Side-chain chemistry at a nanobody interface with a Streptomyces anti-sigma factor

A protein surface that mixes charged and nonpolar groups poses a chemical dilemma: covering the nonpolar groups is favorable, but it can strip water from neighboring charges, which then need new partners. The site examined here, on an anti-sigma factor from Streptomyces, was of this kind, with aspartates and glutamates set among tryptophans, valines and prolines across strands and loops.

The target sequence, possibly a single domain of the protein, was: MTEKNAQADAQSHVQHPTDEIRFVATGALPWEDVGPGVTVRTLPATPHNEAWIVRWAPGARWPGVDIHGGEERYYVLSGSLVDEGRLHREGDYVVLDKGTSHSPYSDTGATLLVTSTLV

The starting binder, a nanobody of 123 residues, was: QVQLVESGGGLVQAGGSLRLSCAASGRTDIIGTMGWFRQAPGKERESVAAINLDDGSTHYADSVKGRFTISRDNSKNTVYLQMNSLKPEDTAVYYCAAGRFPFGRGESLFRYWGQGTQVTVSS

Predicted starting complex, target first:
């Protein structure tokens, strides 16, 4: 929720679509540029969670330093990514604590599922 | 998580100037870009200007380039839109918006939105 009351927001009622199920055909979502050679598809967010499909062109690198305001996790769906000197390939899973930073890049190209928890 | 409050809208004669302000509060550590969008009656909302909160770089729609300037204060919590040489076609509701990605420009990348402030430019 869902609702927000200790924060003086107007969510005193309990309901609403807390039982909503959202189905997403990710292939229909637009790609949006977030850096040279790096694009994302934005997945539905909830109050404390965000998610994206992130695509890296071959040779792309994150512009500058990516700093995490929340705990971030990614799963390599395809290709490979170098992150903090380590190579991650399809099937690898990475957890990045809140407050960490990195500047990843991909020589081969890669596609990741990325989630962020903002609590 | 992030609240945005616009101010500075109003009625102005063509050729005049206005300065919009947008104050961000809450978890401002999770945003990397702030910008302005506008929606005129009967039209789709469009990007006007954006600023990368990490490096200060800016981007402008062609229709406002040279007339509008986006800037920020030193805290990065407030951004401004200086609007000069205003034309009747600039009449719109102006929205402040913010998103995670410093280089992101697409509307879908902006998760947080203000309530909008009306700008009306009379002939």
């Amino acid at each position: 929720m869902t609702e927000k009351n200790a924060q003086a927001d107007a969510q005193s009622h309990v309901q609403h679509p807390t039982d909503e199920i959202r189905f997403v055909a990710t292939g229909a979502l637009p790609w949006e540029d977030v850096g040279p050679g790096v694009t994302v598809r934005t997945l539905p967010a909830t109050p404390h969670n965000e998610a994206w499909i992130v695509r890296w062109a071959p040779g792309a690198r994150w512009p500058g330093v990516d700093i995490h305001g929340g705990e971030e996790r990614y799963y390599v769906l395809s290709g490979s990514l170098v992150d903090e000197g380590r190579l991650h390939r399809e099937g690898d899973y990475v957890v990045l604590d809140k407050g960490t930073s990195h500047s990843p890049y991909s020589d081969t190209g890669a596609t990741l599922l990325v989630t962020s928890t903002l609590v | 998580q992030v609240q945005l409050v616009e101010s500075g809208g109003g009625l102005v004669q063509a050729g005049g100037s206005l300065r919009l302000s947008c104050a961000a509060s809450g978890r401002t550590d999770i945003i990397g870009t702030m910008g302005w969008f506008r929606q005129a009656p009967g039209k789709e909302r469009e990007s006007v200007a954006a600023i990368n909160l990490d490096d200060g770089s800016t981007h402008y729609a062609d229709s406002v380039k040279g007339r509008f300037t986006i800037s920020r204060d030193n805290s990065k919590n407030t951004v401004y839109l200086q609007m000069n040489s205003l034309k009747p076609e600039d009449t719109a509701v102006y929205y402040c918006a913010a998103g995670r990605f410093p280089f992101g420009r697409g509307e879908s990348l902006f998760r947080y939105w203000g309530q909008g402030t009306q700008v009306t430019v009379s002939s």

All structures and changes in binding were predicted by computation, and none was confirmed by measurement. Each trial was compared with the best design up to that point, termed the parent. Residues were numbered sequentially along each chain, without an antibody numbering scheme. All substitutions were in the binder, within its binding loops CDR1, CDR2 and CDR3.

1. The first trial combined p.Asp54Ile in CDR2 with p.Phe103Leu and p.Gly106Ser in CDR3. Asp54 had no steady target contact, Phe103 lay against target Pro63, and Gly106 grazed target Glu32. The mutant showed enhanced predicted binding and became the parent. In a shifted pose, Leu103 lay along target Asp33, Val34, Gly35 and Pro36, forming a backbone-to-backbone hydrogen bond with Val34. Ile54 took over target Pro63, and Ser106 hydrogen-bonded to target Glu32. Binder Asp29 and Ile30 also reached target Ile67, and binder Pro102 met target Trp62, although binder Arg27 and Arg111 lost hydrogen bonds to the target backbone. Broader nonpolar coverage and pairing with the strand probably outweighed the losses, but no substitution could be credited alone.

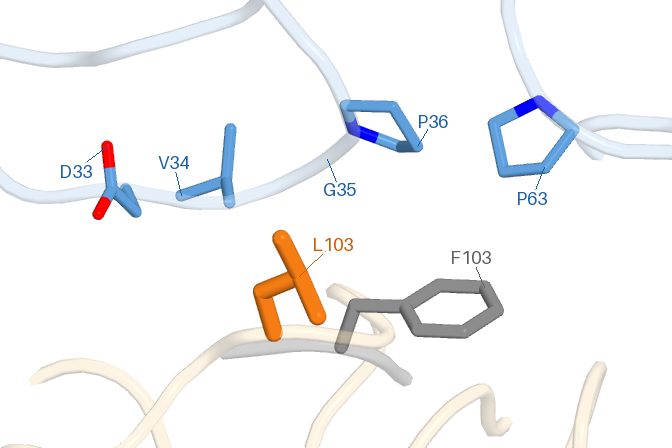
The p.Phe103Leu substitution, with the old side chain gray, the new one orange, and target Asp33, Val34, Gly35, Pro36 and Pro63 blue. In every panel, a dashed line is a polar contact in that particular model; only those that persist from model to model count as bonds in the text.

2. The substitutions p.Pro102Leu, p.Leu103Val and p.Ser106Arg altered CDR3 residues that touched, respectively, target Trp62, the Asp33 to Pro36 stretch and Glu32. When they were put into the binder, predicted affinity fell sharply, and the parent was kept. The variant could not be placed reliably on the target, so its contacts were unknown. Losing the rigid proline while introducing a shorter, beta-branched valine may have disturbed the loop's fit along the strand.

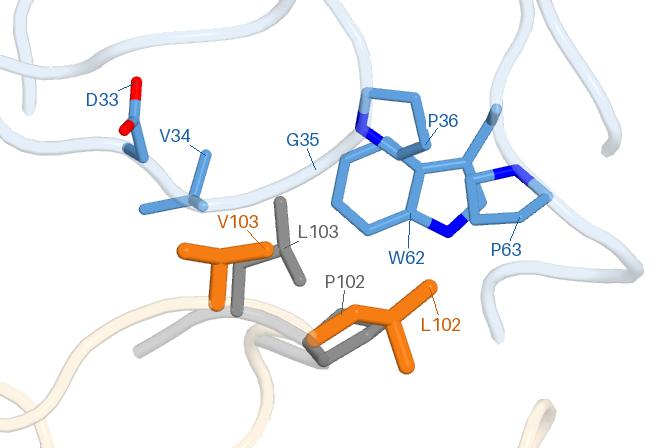
The p.Leu103Val and p.Pro102Leu substitutions, laid onto the parent's pose, with target Asp33 to Pro36, Trp62 and Pro63.

3. This trial paired p.Phe101Trp with p.Ser106Thr in CDR3. Phe101 sat among target Val34, Trp52 and Trp62, and Ser106 hydrogen-bonded to target Glu32. The substitutions spared predicted affinity, leaving it about level, and were not carried forward. Trp101 kept the same partners and added target Val40, while Thr106 kept the hydrogen bond and also rested against Glu32. Conserving an aromatic ring and a hydroxyl apparently sufficed, with no net return on the extra bulk.

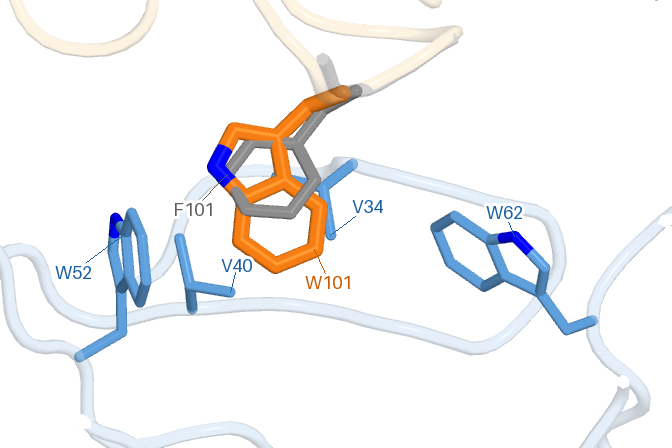
The p.Phe101Trp substitution with target Val34, Val40, Trp52 and Trp62.

4. Here p.Ile54Val accompanied the CDR3 substitutions p.Arg100Val and p.Leu109Asn. Ile54 touched target Pro63, Arg100 lay against target Trp52 and formed salt bridges with Asp66 and Glu72, and Leu109 covered target Glu32 and Val34. With these in place, the target was predicted to be engaged far worse than by the parent, which was retained. No dependable pose emerged. Removal of a charge partner and loss of nonpolar surface were both plausible causes.

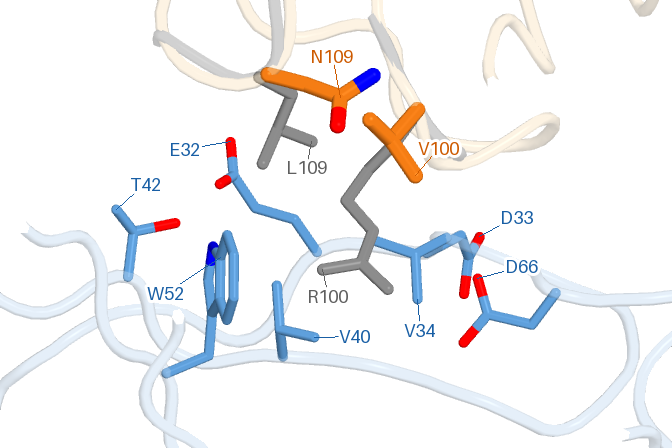
The p.Arg100Val and p.Leu109Asn substitutions, laid onto the parent's pose, with target residues including Glu32, Val34, Trp52 and Asp66.

5. The next variant carried p.Ile31Leu in CDR1 with p.Arg105Thr and p.Ser106Gly in CDR3. Of the old residues, only Ser106 had a steady contact, its hydrogen bond to target Glu32. The mutant showed diminished binding in the model and was set aside. Leu31 and Thr105 found no lasting partner, and Gly106 only brushed Glu32. Binder Ser108 picked up a hydrogen bond to that glutamate, but binder Asp29 and Ile30 lost their packing around target Ile67 and Gly69. The missing hydroxyl and a looser loop may have contributed.

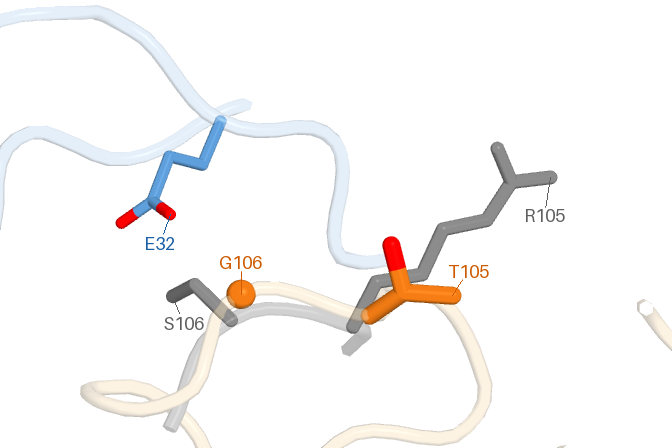
The p.Ser106Gly and p.Arg105Thr substitutions with target Glu32.

6. The p.Ile31Leu substitution recurred, now with p.Gly104Ala in CDR3. Ile31 had no steady target contact, and Gly104 lightly touched target Asp33 and Val34. When the pair was put into the binder, predicted affinity rose, and the variant became the parent. Leu31 still lacked a partner and Ala104 only skimmed target Asp33, so the contacts did not explain the gain. Alanine may have restricted the loop's flexibility, although its effect was not isolated.

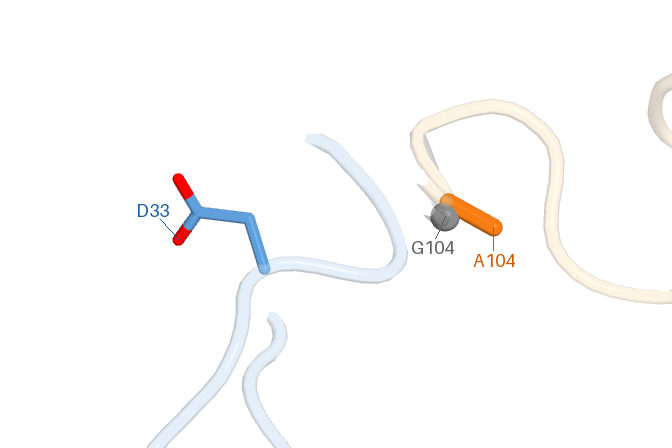
The p.Gly104Ala substitution with target Asp33.

7. This trial spanned all three loops with p.Arg27Ser, p.Ile54Phe and p.Phe101Asp. Arg27 grazed target Ile67, Ile54 rested on target Pro63, and Phe101 lay among target Val34, Trp52 and Trp62. The substitutions severely compromised predicted affinity and were discarded. The complex could not be modelled with confidence. Placing a carboxylate where an aromatic ring had met nonpolar side chains was a likely penalty, given the cost of dehydrating a charge, though the other substitutions could have contributed.

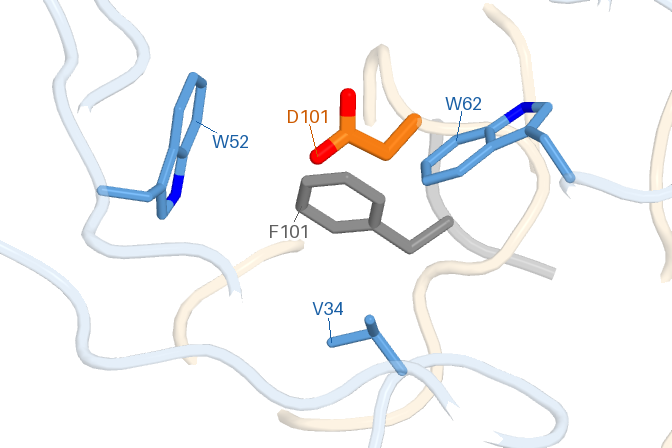
The p.Phe101Asp substitution with target Val34, Trp52 and Trp62.

8. The substitutions p.Ile30Met and p.Arg100Gly replaced a CDR1 residue lying against target Ile67 and Gly69 and the arginine paired with target Asp66 and Glu72. With both in place, the modelled binder engaged the target far worse than did the parent, which stood. Met30 preserved the isoleucine's contacts, whereas Gly100 made only glancing contact with target Trp62. The lost salt bridges were therefore the more probable cause.

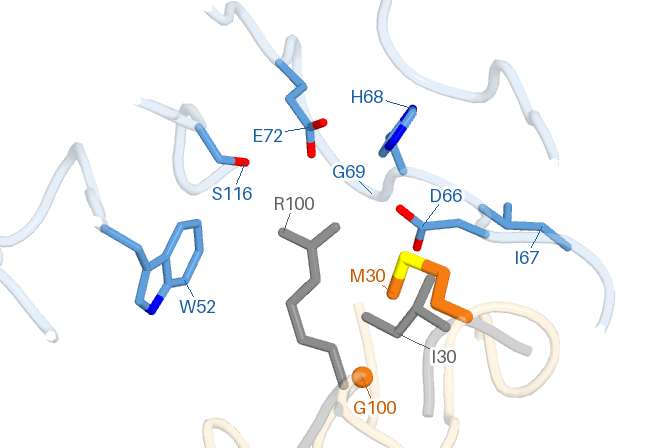
The p.Ile30Met and p.Arg100Gly substitutions with target residues including Trp52, Asp66, Ile67, Gly69 and Glu72.

9. In this trial p.Leu103Gly was combined with p.Ser106Gly. Leu103 had covered target Asp33 to Pro36 and bonded to the backbone of Val34, and Ser106 had hydrogen-bonded to target Glu32. The mutant's computed binding was greatly diminished, and it was not retained. Gly103 kept the backbone hydrogen bond without the packing, and Gly106 scarcely reached Glu32. Among other rearrangements, binder Pro102 moved from target Trp62 to Pro63, which binder Ile54 left. Backbone pairing thus appeared insufficient in a loop stripped of these side chains.

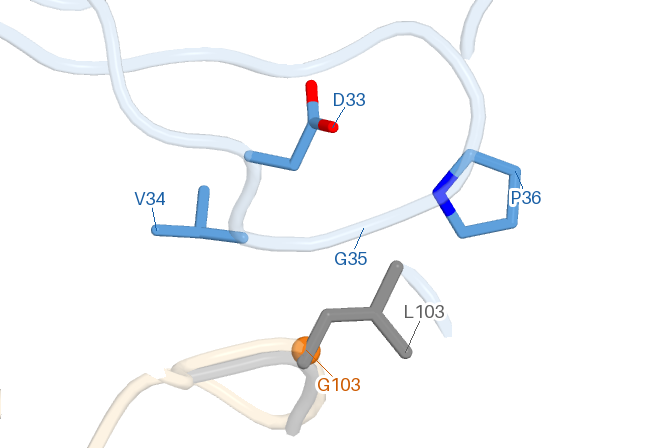
The p.Leu103Gly substitution with target Asp33, Val34, Gly35 and Pro36.

10. The adjacent substitutions p.Pro102Leu and p.Leu103His changed the residues that met target Trp62 and the Asp33 to Pro36 stretch. When they were introduced, predicted affinity fell steeply, and the parent was kept. The pose shifted, leaving Leu102 in marginal contact with target Pro63. His103 touched target Val34, Gly35 and Pro63 but lacked the backbone hydrogen bond, and binder Ile54 lost Pro63. Proline and leucine together had probably held the loop in register with the strand.

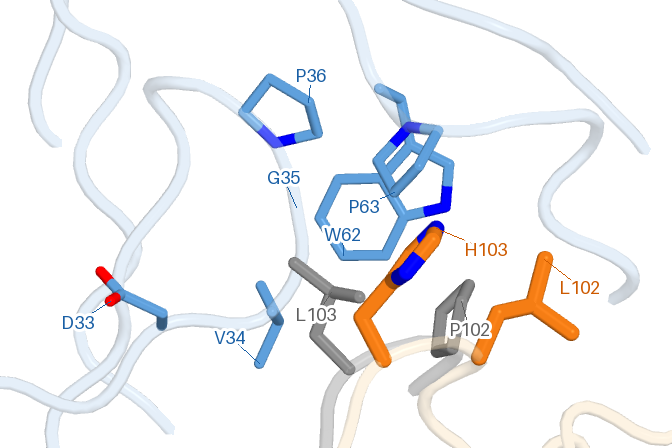
The p.Leu103His and p.Pro102Leu substitutions with target Asp33 to Pro36, Trp62 and Pro63.

11. The next set comprised p.Asp29Glu in CDR1 and p.Pro102Ala and p.Arg111Trp in CDR3. Asp29 touched target Ile67, Pro102 met target Trp62, and Arg111 formed a salt bridge with target Glu50 while resting on Leu118. These substitutions heavily compromised computed affinity and were dropped. With no trustworthy pose, contacts offered no explanation. Loss of the proline's constraint, or exchange of a flexible cation for a bulky indole, may have been responsible.

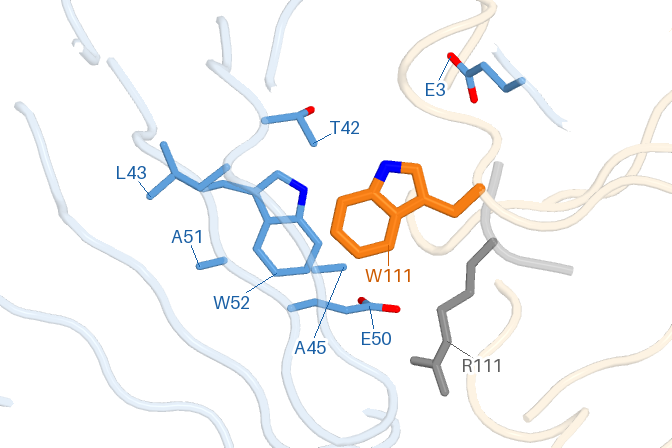
The p.Arg111Trp substitution with target residues including Thr42, Ala45, Glu50 and Trp52.

12. This trial joined p.Arg100Gln to p.Ala104Lys. Arg100 paired with target Asp66 and Glu72, and Ala104 lightly touched target Asp33. With these in place, predicted engagement of the target was much poorer than for the parent, which remained. The variant's position was too uncertain to assign contacts. Glutamine could offer hydrogen bonds but no charge, and a lysine elsewhere in the loop apparently did not compensate.

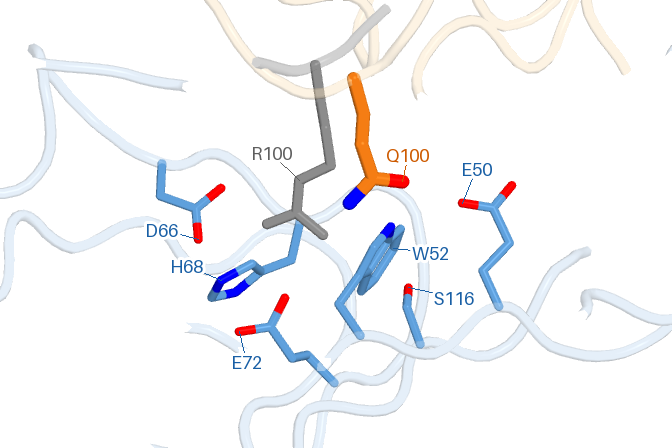
The p.Arg100Gln substitution with target residues including Glu50, Trp52, Asp66 and Glu72.

13. The substitutions p.Asp29Ser and p.Arg100Lys replaced, respectively, a residue touching target Ile67 and the partner of target Asp66 and Glu72. The mutant showed diminished predicted binding and was not adopted. Lys100 lay against target Trp52 and kept the salt bridge to Glu72, but not that to Asp66. Ser29 barely reached target Ile67, and binder Ile54 lost target Pro63. The decline was milder than in variants with a neutral residue 100, suggesting that charge mattered and that arginine's broad guanidinium group spanned the carboxylates better.

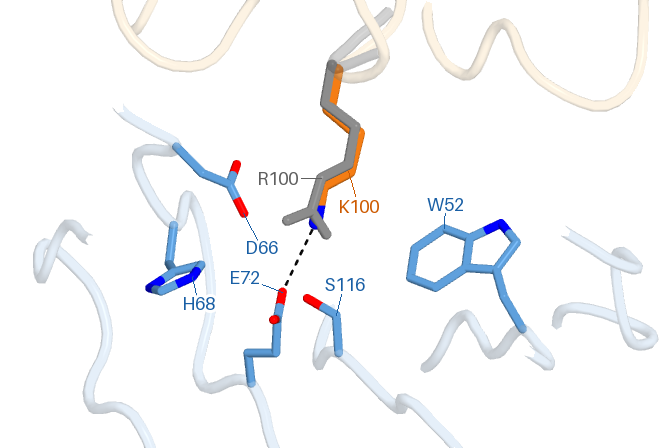
The p.Arg100Lys substitution with target Trp52, Asp66, His68, Glu72 and Ser116.

14. Here p.Arg100Gly was paired with p.Ser108Gly in CDR3. Arg100 bridged target Asp66 and Glu72, whereas Ser108 only grazed target Glu32 and Thr42. When both were put into the binder, predicted affinity fell far below that of the parent, which was kept. In a shifted pose, Gly100 had no steady contact, and the Gly108 backbone hydrogen-bonded to target Glu32. Packing contacts with target Pro36, Pro63 and Ile67 were lost, although binder Arg111 gained contacts with target Thr46 and Glu50. The absent arginine at position 100 was again the likeliest cause.

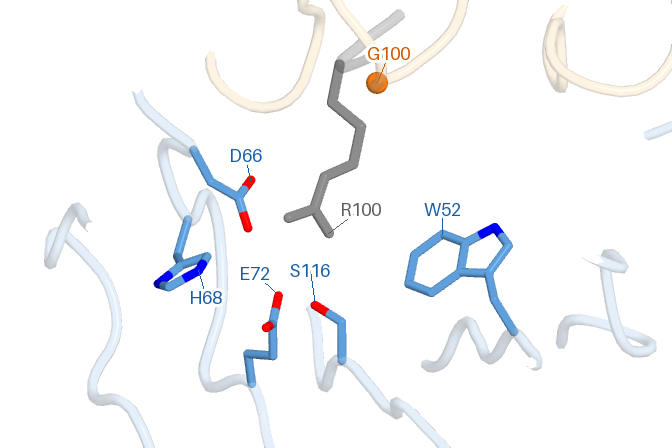
The p.Arg100Gly substitution with target Trp52, Asp66, His68, Glu72 and Ser116.

15. This trial combined p.Ile54Tyr with p.Ser108Arg. Ile54 rested on target Pro63, and Ser108 made slight contact with target Glu32 and Thr42. The substitutions boosted predicted affinity and were carried forward. Tyr54 lay across target Trp62, Pro63 and Gly64, hydrogen-bonding to Trp62 and the backbone of Val65. Arg108 pressed against target Glu32 and Thr42 and formed a salt bridge with Glu32, while binder Arg111 lost its bridge to target Glu50. Each new side chain combined packing with a polar interaction, which probably suited this mixed surface, but their shares were not separated.

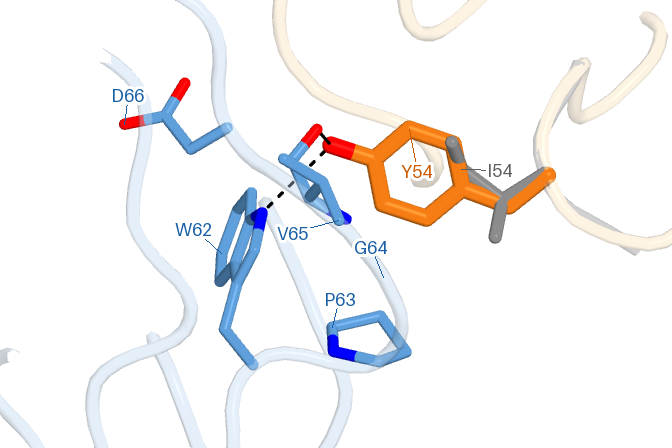
The p.Ile54Tyr substitution with target Trp62, Pro63, Gly64, Val65 and Asp66.

The variant from trial 15 was the best overall, with a confidently modelled interface and far better predicted binding than the starting nanobody. Relative to that start, it carried p.Ile31Leu, p.Asp54Tyr, p.Phe103Leu, p.Gly104Ala, p.Gly106Ser and p.Ser108Arg.

Its sequence was: QVQLVESGGGLVQAGGSLRLSCAASGRTDILGTMGWFRQAPGKERESVAAINLYDGSTHYADSVKGRFTISRDNSKNTVYLQMNSLKPEDTAVYYCAAGRFPLARSERLFRYWGQGTQVTVSS

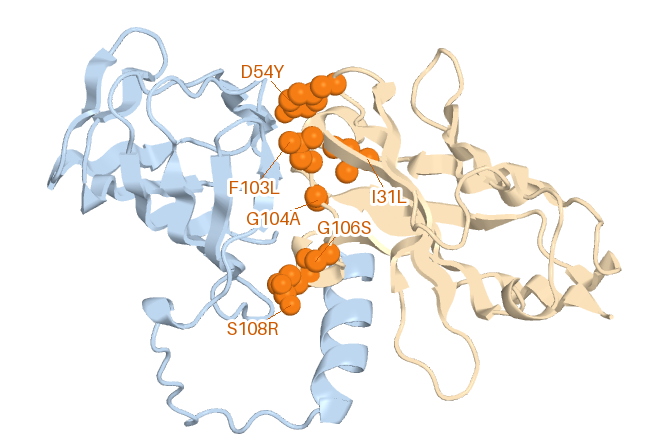
The whole final complex, with the target pale blue, the binder pale orange, and side chains differing from the start as orange spheres.

Although substitutions were always tried in groups, the predictions favored a recognizable interface centered on CDR3. Its core was an arginine at binder position 100 for target Asp66 and Glu72, an aromatic ring at 101 for target Val34, Trp52 and Trp62, a proline at 102 against target Trp62, and a leucine at 103 lying along target Val34 to Pro36 with its backbone paired to Val34. Around target Glu32, they favored a small hydroxyl side chain at binder position 106, arginine at 108 and the retained leucine at 109. Tyrosine at binder position 54 suited the target's Trp62 to Val65 loop, while binder Asp29 and Ile30 covered target Ile67 and binder Arg111 rested on target Leu118. Binder Leu31 and Ala104 were favored together, for no evident reason of contact. The predictions disfavored variants that replaced binder Arg100, even with lysine, put an acid at 101, removed Pro102, made residue 103 smaller or polar, or returned 106 to glycine.